User: The target is an ABM domain-containing protein from Mycoplasmatota.

Target sequence: MIFAKATLYQVKEEKLKGFVDYMFILTKKTRMLSNNLSFEYGFNGKDIILFERWTSLQEYENHIKTQEYSKELSTLKKMSRGVVVLYSMDTLS

Starting nanobody, numbered sequentially: QVQLVESGGGLVQVGGSLRLSCVVSGSYSSVSILGWYRQAPGKRREMVADITSGGITDYAGSVKGRFTISRDNAKKTSYLQMNNVKPEDTGVYYCRLEGSGVYWGQGTQVTVSS

All structures and all gains or losses in binding here are computed, not measured.

What is the predicted verdict on the nanobody mutations D58W/E98R?

Advisor: Beneficial, so this becomes the running best. In CDR2, W58 gives up aspartate's salt bridge to target K28 but spreads across F24, I25, K28 and M32, a largely greasy helix face suited to an indole. Binder D50 takes over the bridge. In CDR3, R98 leaves target F43 to lie against Y41 and hydrogen-bond to its backbone. Either mutation could drive the gain.

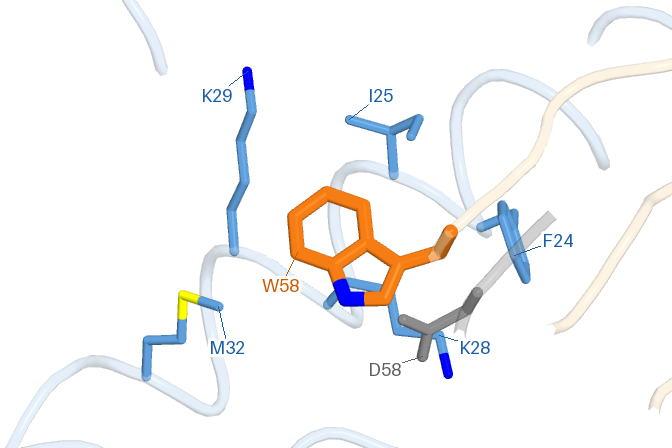
D58W near target F24, I25, K28 and M32, with the old side chain gray, the new one orange and target residues blue. In every panel, a dashed line is a polar contact in that particular model; the text goes by what most predictions agree on, which may be fewer bonds.

User: With V31L/I56L, would the predicted binding be stronger or weaker?

Advisor: Much weaker, with no reliable docked structure. V31 in CDR1 had nestled against target L16, K17 and V20, and I56 in CDR2 against D21, F24 and I25. Leucine's different shape may fit poorly at either site.

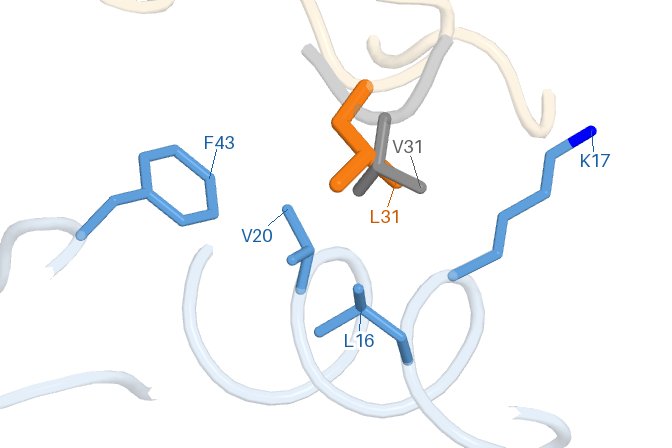
V31L near target L16, K17, V20 and F43.

User: Is the S53H/I56Y variant expected to hold the target more tightly?

Advisor: Seemingly not; its grip loosens sharply, and no convincing complex emerges. S53 in CDR2 only grazed target K17, while I56 already lay against the helix. Two added rings may crowd this surface.

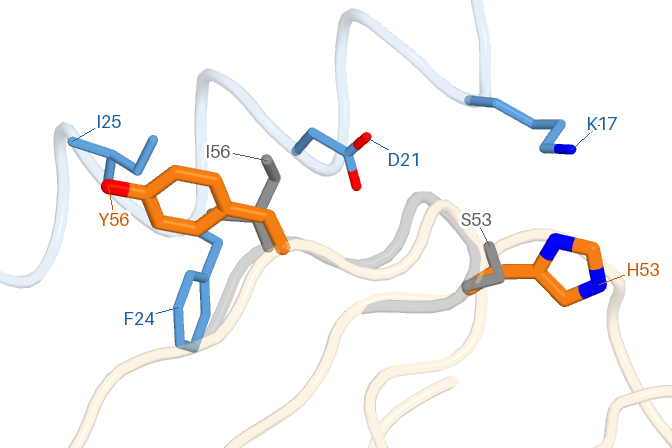
S53H/I56Y near target K17, D21, F24 and I25.

User: Pick the word for the modelled binding of W58D/G99F: stronger or weaker?

Advisor: Weaker. D58 reclaims the salt bridge to target K28 from binder D50 but loses target I25 and M32. F99 in CDR3 skims target F43, just as glycine did. The lost tryptophan surface is the likelier cause.

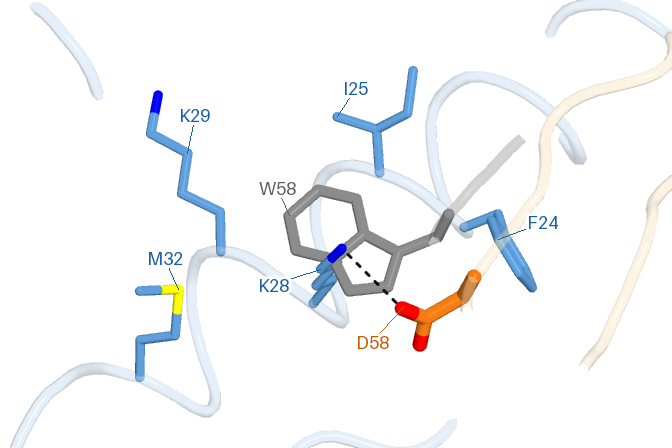
W58D near target F24, I25, K28 and M32.

User: What is the computed verdict on D50E/S100Y?

Advisor: Beneficial, and both mutations carry forward. E50 in CDR2 keeps the contact with target F24 and the bridge to K28, perhaps at an easier reach. In CDR3, Y100 rests on target F43, which serine hardly reached. Aromatic packing plausibly helps, though the two effects cannot be separated.

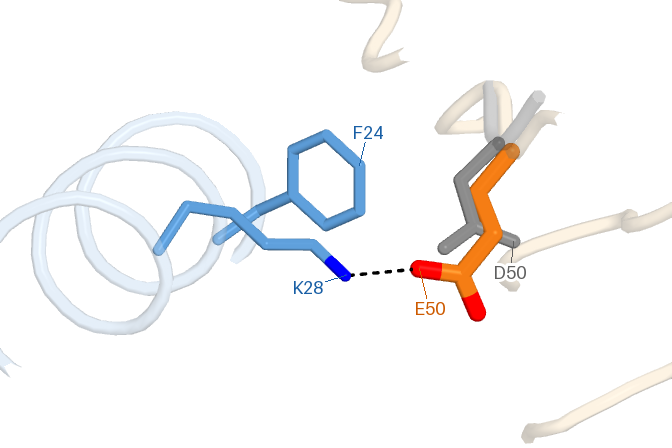
D50E near target F24 and K28.

User: Would G54Q/I56L make a stronger or weaker binder in the prediction?

Advisor: Neither, so the running best stands. Where CDR2's glycine made little contact, Q54 hydrogen-bonds to target D21 and the K17 backbone, without net benefit. L56 keeps isoleucine's partners. That tolerance points to V31L as the problem in round two, although the background differs.

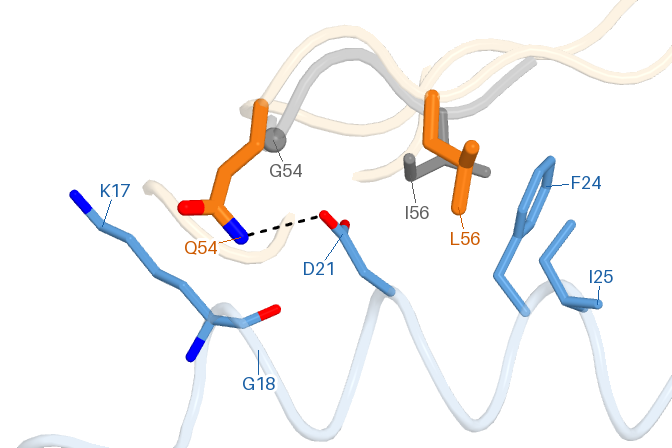
G54Q/I56L near target K17, D21, F24 and I25.

User: Does I56F/G99Q tighten the modelled hold?

Advisor: Seemingly not; it stays similar, and neither mutation is kept. F56 still covers target D21, F24 and I25, while binder W58 loses I25. Q99 remains at the fringe of target F43. Position 56 can evidently take a ring, so bulk there may not explain round three.

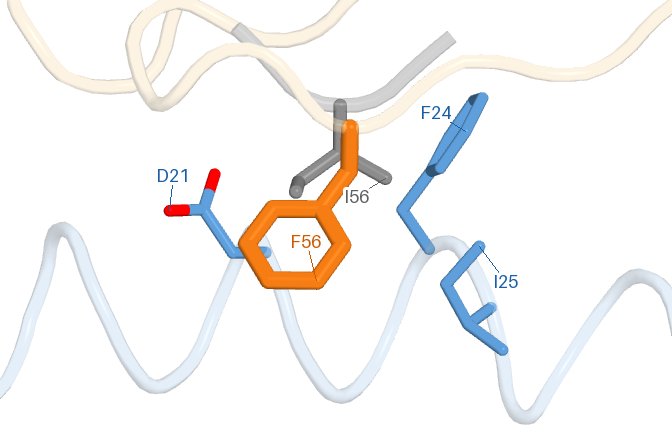
I56F near target D21, F24 and I25.

User: Stronger or weaker predicted binding for V31Y/W58Y?

Advisor: Far weaker. Y31 reaches target F43 but loses V20, and Y58 keeps F24 and K28 while losing I25 and M32. Tyrosine may be too large for the first site and too small for the second.

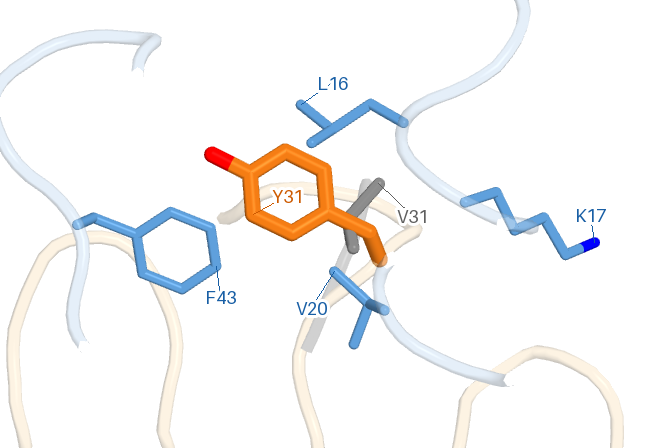
V31Y near target L16, K17, V20 and F43.

User: And the predicted verdict on G54R/W58D?

Advisor: Strongly detrimental, despite new salt bridges from R54 to target D21 and from D58 to K28. Contact with target I25 and M32 disappears, binder E50 loses its bridge, and binder K64 sits near the like-charged K28. Charge pairing apparently cannot replace the tryptophan's packing.

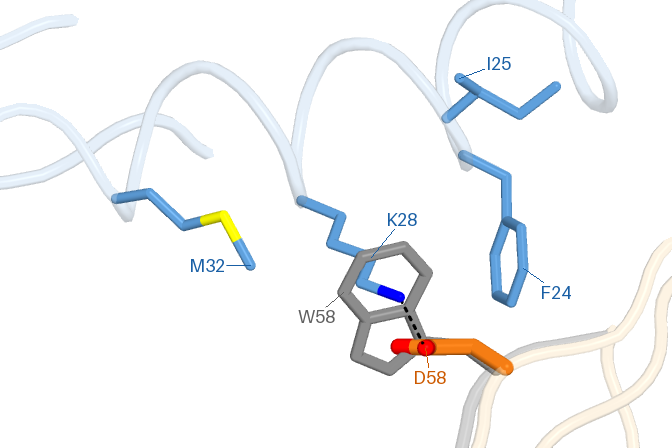
W58D near target F24, I25, K28 and M32.

User: If S53E/W58Q were made, would you expect a stronger or weaker binder?

Advisor: Much weaker. E53, like serine, only brushes target K17 and forms no salt bridge. Q58 misses target I25 and M32, and binder E50 loses its bridge to K28. Each replacement for W58 has lost that hydrophobic patch, which likely matters.

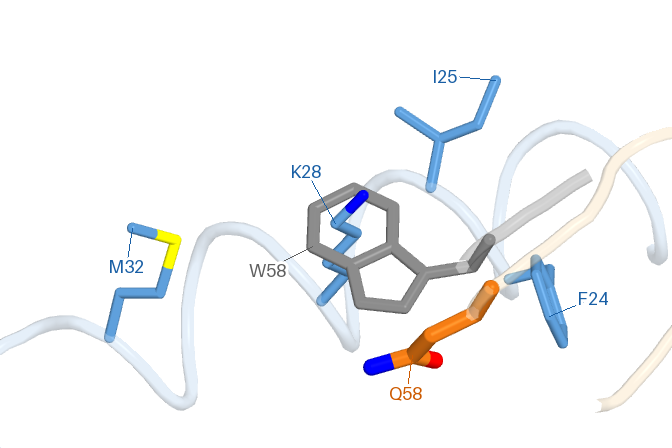
W58Q near target F24, I25, K28 and M32.

User: Is G54Y/G99T predicted to grip more tightly?

Advisor: Seemingly not; its grip loosens. Y54 adds packing on target K17, G18 and D21, T99 stays marginal to F43, and binder V31 slips off K17. That slip also occurs in neutral rounds, so the contacts leave this decline unexplained.

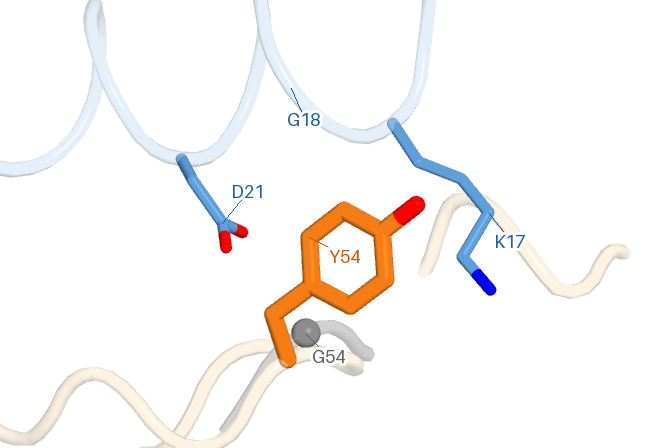
G54Y near target K17, G18 and D21.

User: Which word fits the computed binding of I56V/Y100F, stronger or weaker?

Advisor: Neither; about equal, leaving the running best unchanged. The shorter V56 still reaches target D21, F24 and I25, and F100 still meets F43. The tyrosine hydroxyl looks dispensable.

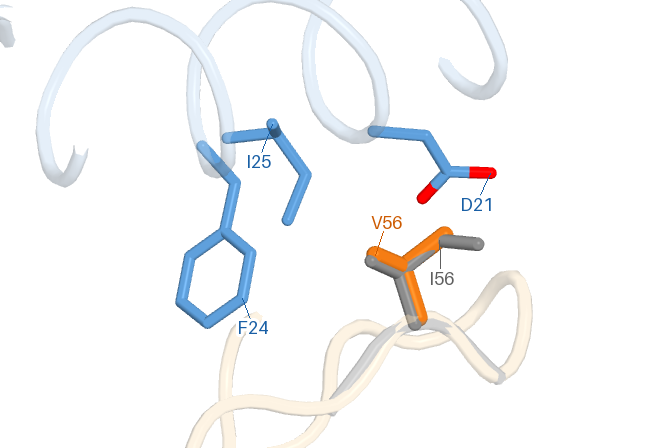
I56V near target D21, F24 and I25.

User: What verdict do the predictions give T52V/Y100Q?

Advisor: Very detrimental. V52 in CDR2 still touches target D21 and F24, but lacks the hydroxyl that hydrogen-bonded to D21. Q100 meets target F43 without an aromatic ring, and binder I33 loses target V20. Leaving the carboxylate without its partner may be costly, though Q100 could contribute.

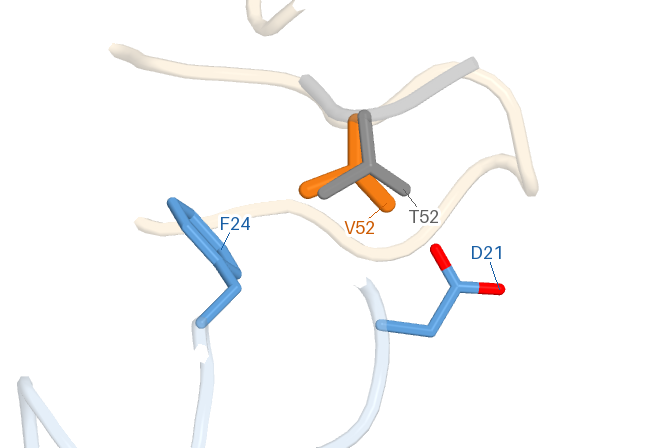
T52V near target D21 and F24.

User: Would T52K/I56F give stronger or weaker modelled binding?

Advisor: Far weaker, with no dependable binding mode. F56 was tolerated earlier, so suspicion falls on K52. Lysine could in principle pair with target D21, but is probably too long for threonine's place against D21 and F24.

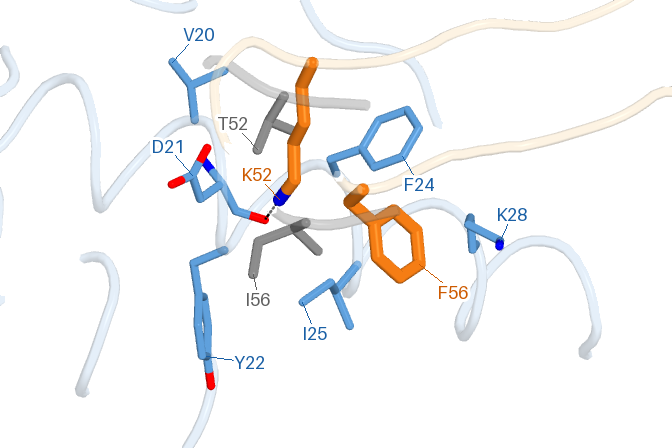
T52K/I56F near target D21, F24 and I25.

User: Should T52V/S53V hold on more tightly, by the predictions?

Advisor: Seemingly not; the hold weakens greatly. V53 settles against target K17, but V52 loses both the hydrogen bond and the packing with D21. Binder V31 and I33 also lose target K17 and V20, respectively. The missing hydroxyl at 52 is again a likely cause.

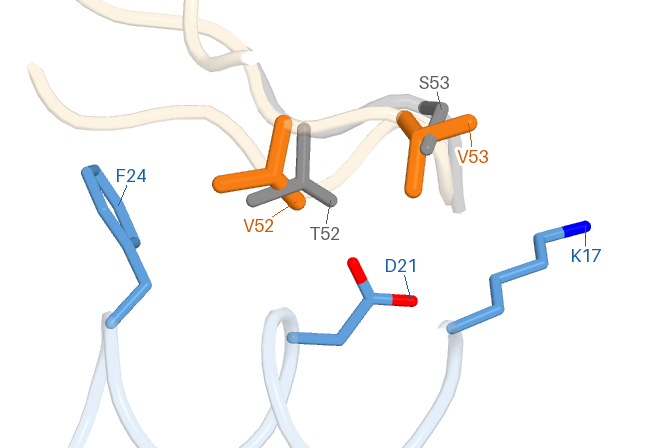
T52V/S53V near target K17, D21 and F24.

User: Stronger or weaker for the predicted binding of S53T/I56V?

Advisor: Stronger, making this the new running best. T53 leans on target K17, which serine only grazed; its extra methyl probably suits the lysine's hydrocarbon stem. V56 retains target D21, F24 and I25. Since I56V was neutral alongside Y100F, S53T is the likelier contributor, though it is never tested alone.

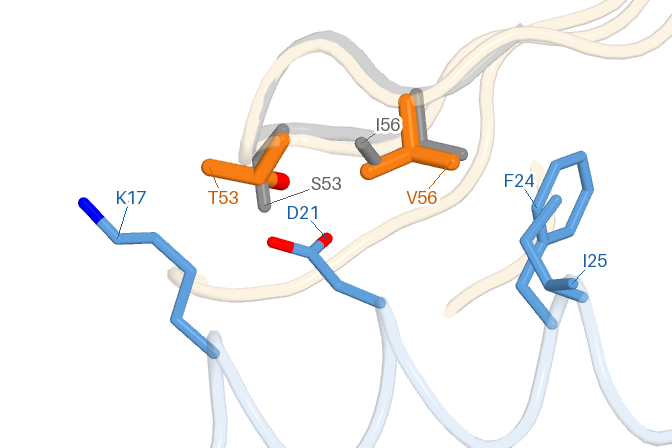
S53T/I56V near target K17, D21, F24 and I25.

User: Which design comes out best overall?

Advisor: The one carrying D50E/S53T/I56V/D58W/E98R/S100Y, with a confidently modelled interface and far better predicted binding than the start.

Final sequence: QVQLVESGGGLVQVGGSLRLSCVVSGSYSSVSILGWYRQAPGKRREMVAEITTGGVTWYAGSVKGRFTISRDNAKKTSYLQMNNVKPEDTGVYYCRLRGYGVYWGQGTQVTVSS

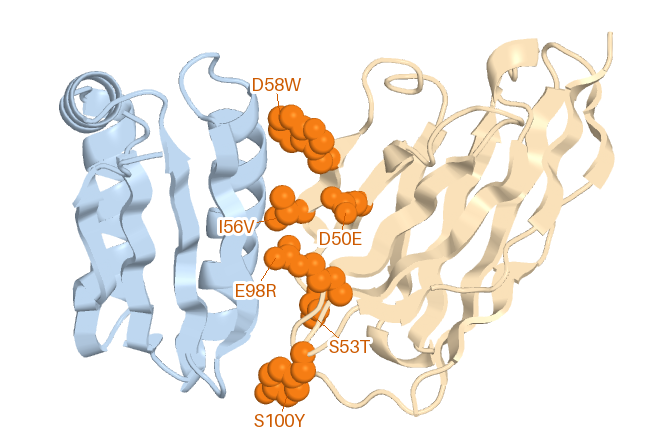
The final complex, with the target pale blue, the binder pale orange and side chains that differ from the start as orange spheres.

User: What does this target want from a binder?

Advisor: The predictions favor hydrophobic coverage of the helix around target F24, supported by well-placed polar groups. CDR2 supplies most of it: tryptophan at 58 reaching target I25 and M32, threonine at 52 bonding to D21, an acid at 50 facing K28, and threonine at 53 against K17. Position 56 accepts several hydrophobic side chains.

In CDR1, they favor compact V31 against target L16, K17, V20 and F43, with I33 on V20 and F24. In CDR3, they favor arginine at 98 for target Y41 and an aromatic ring at 100 for F43.

Although every mutation comes paired with another, the predictions argue against enlarging 31, replacing T52 or trading W58 for a smaller residue, even one that forms a salt bridge. Adding side chains at glycines 54 and 99 brings no predicted gain.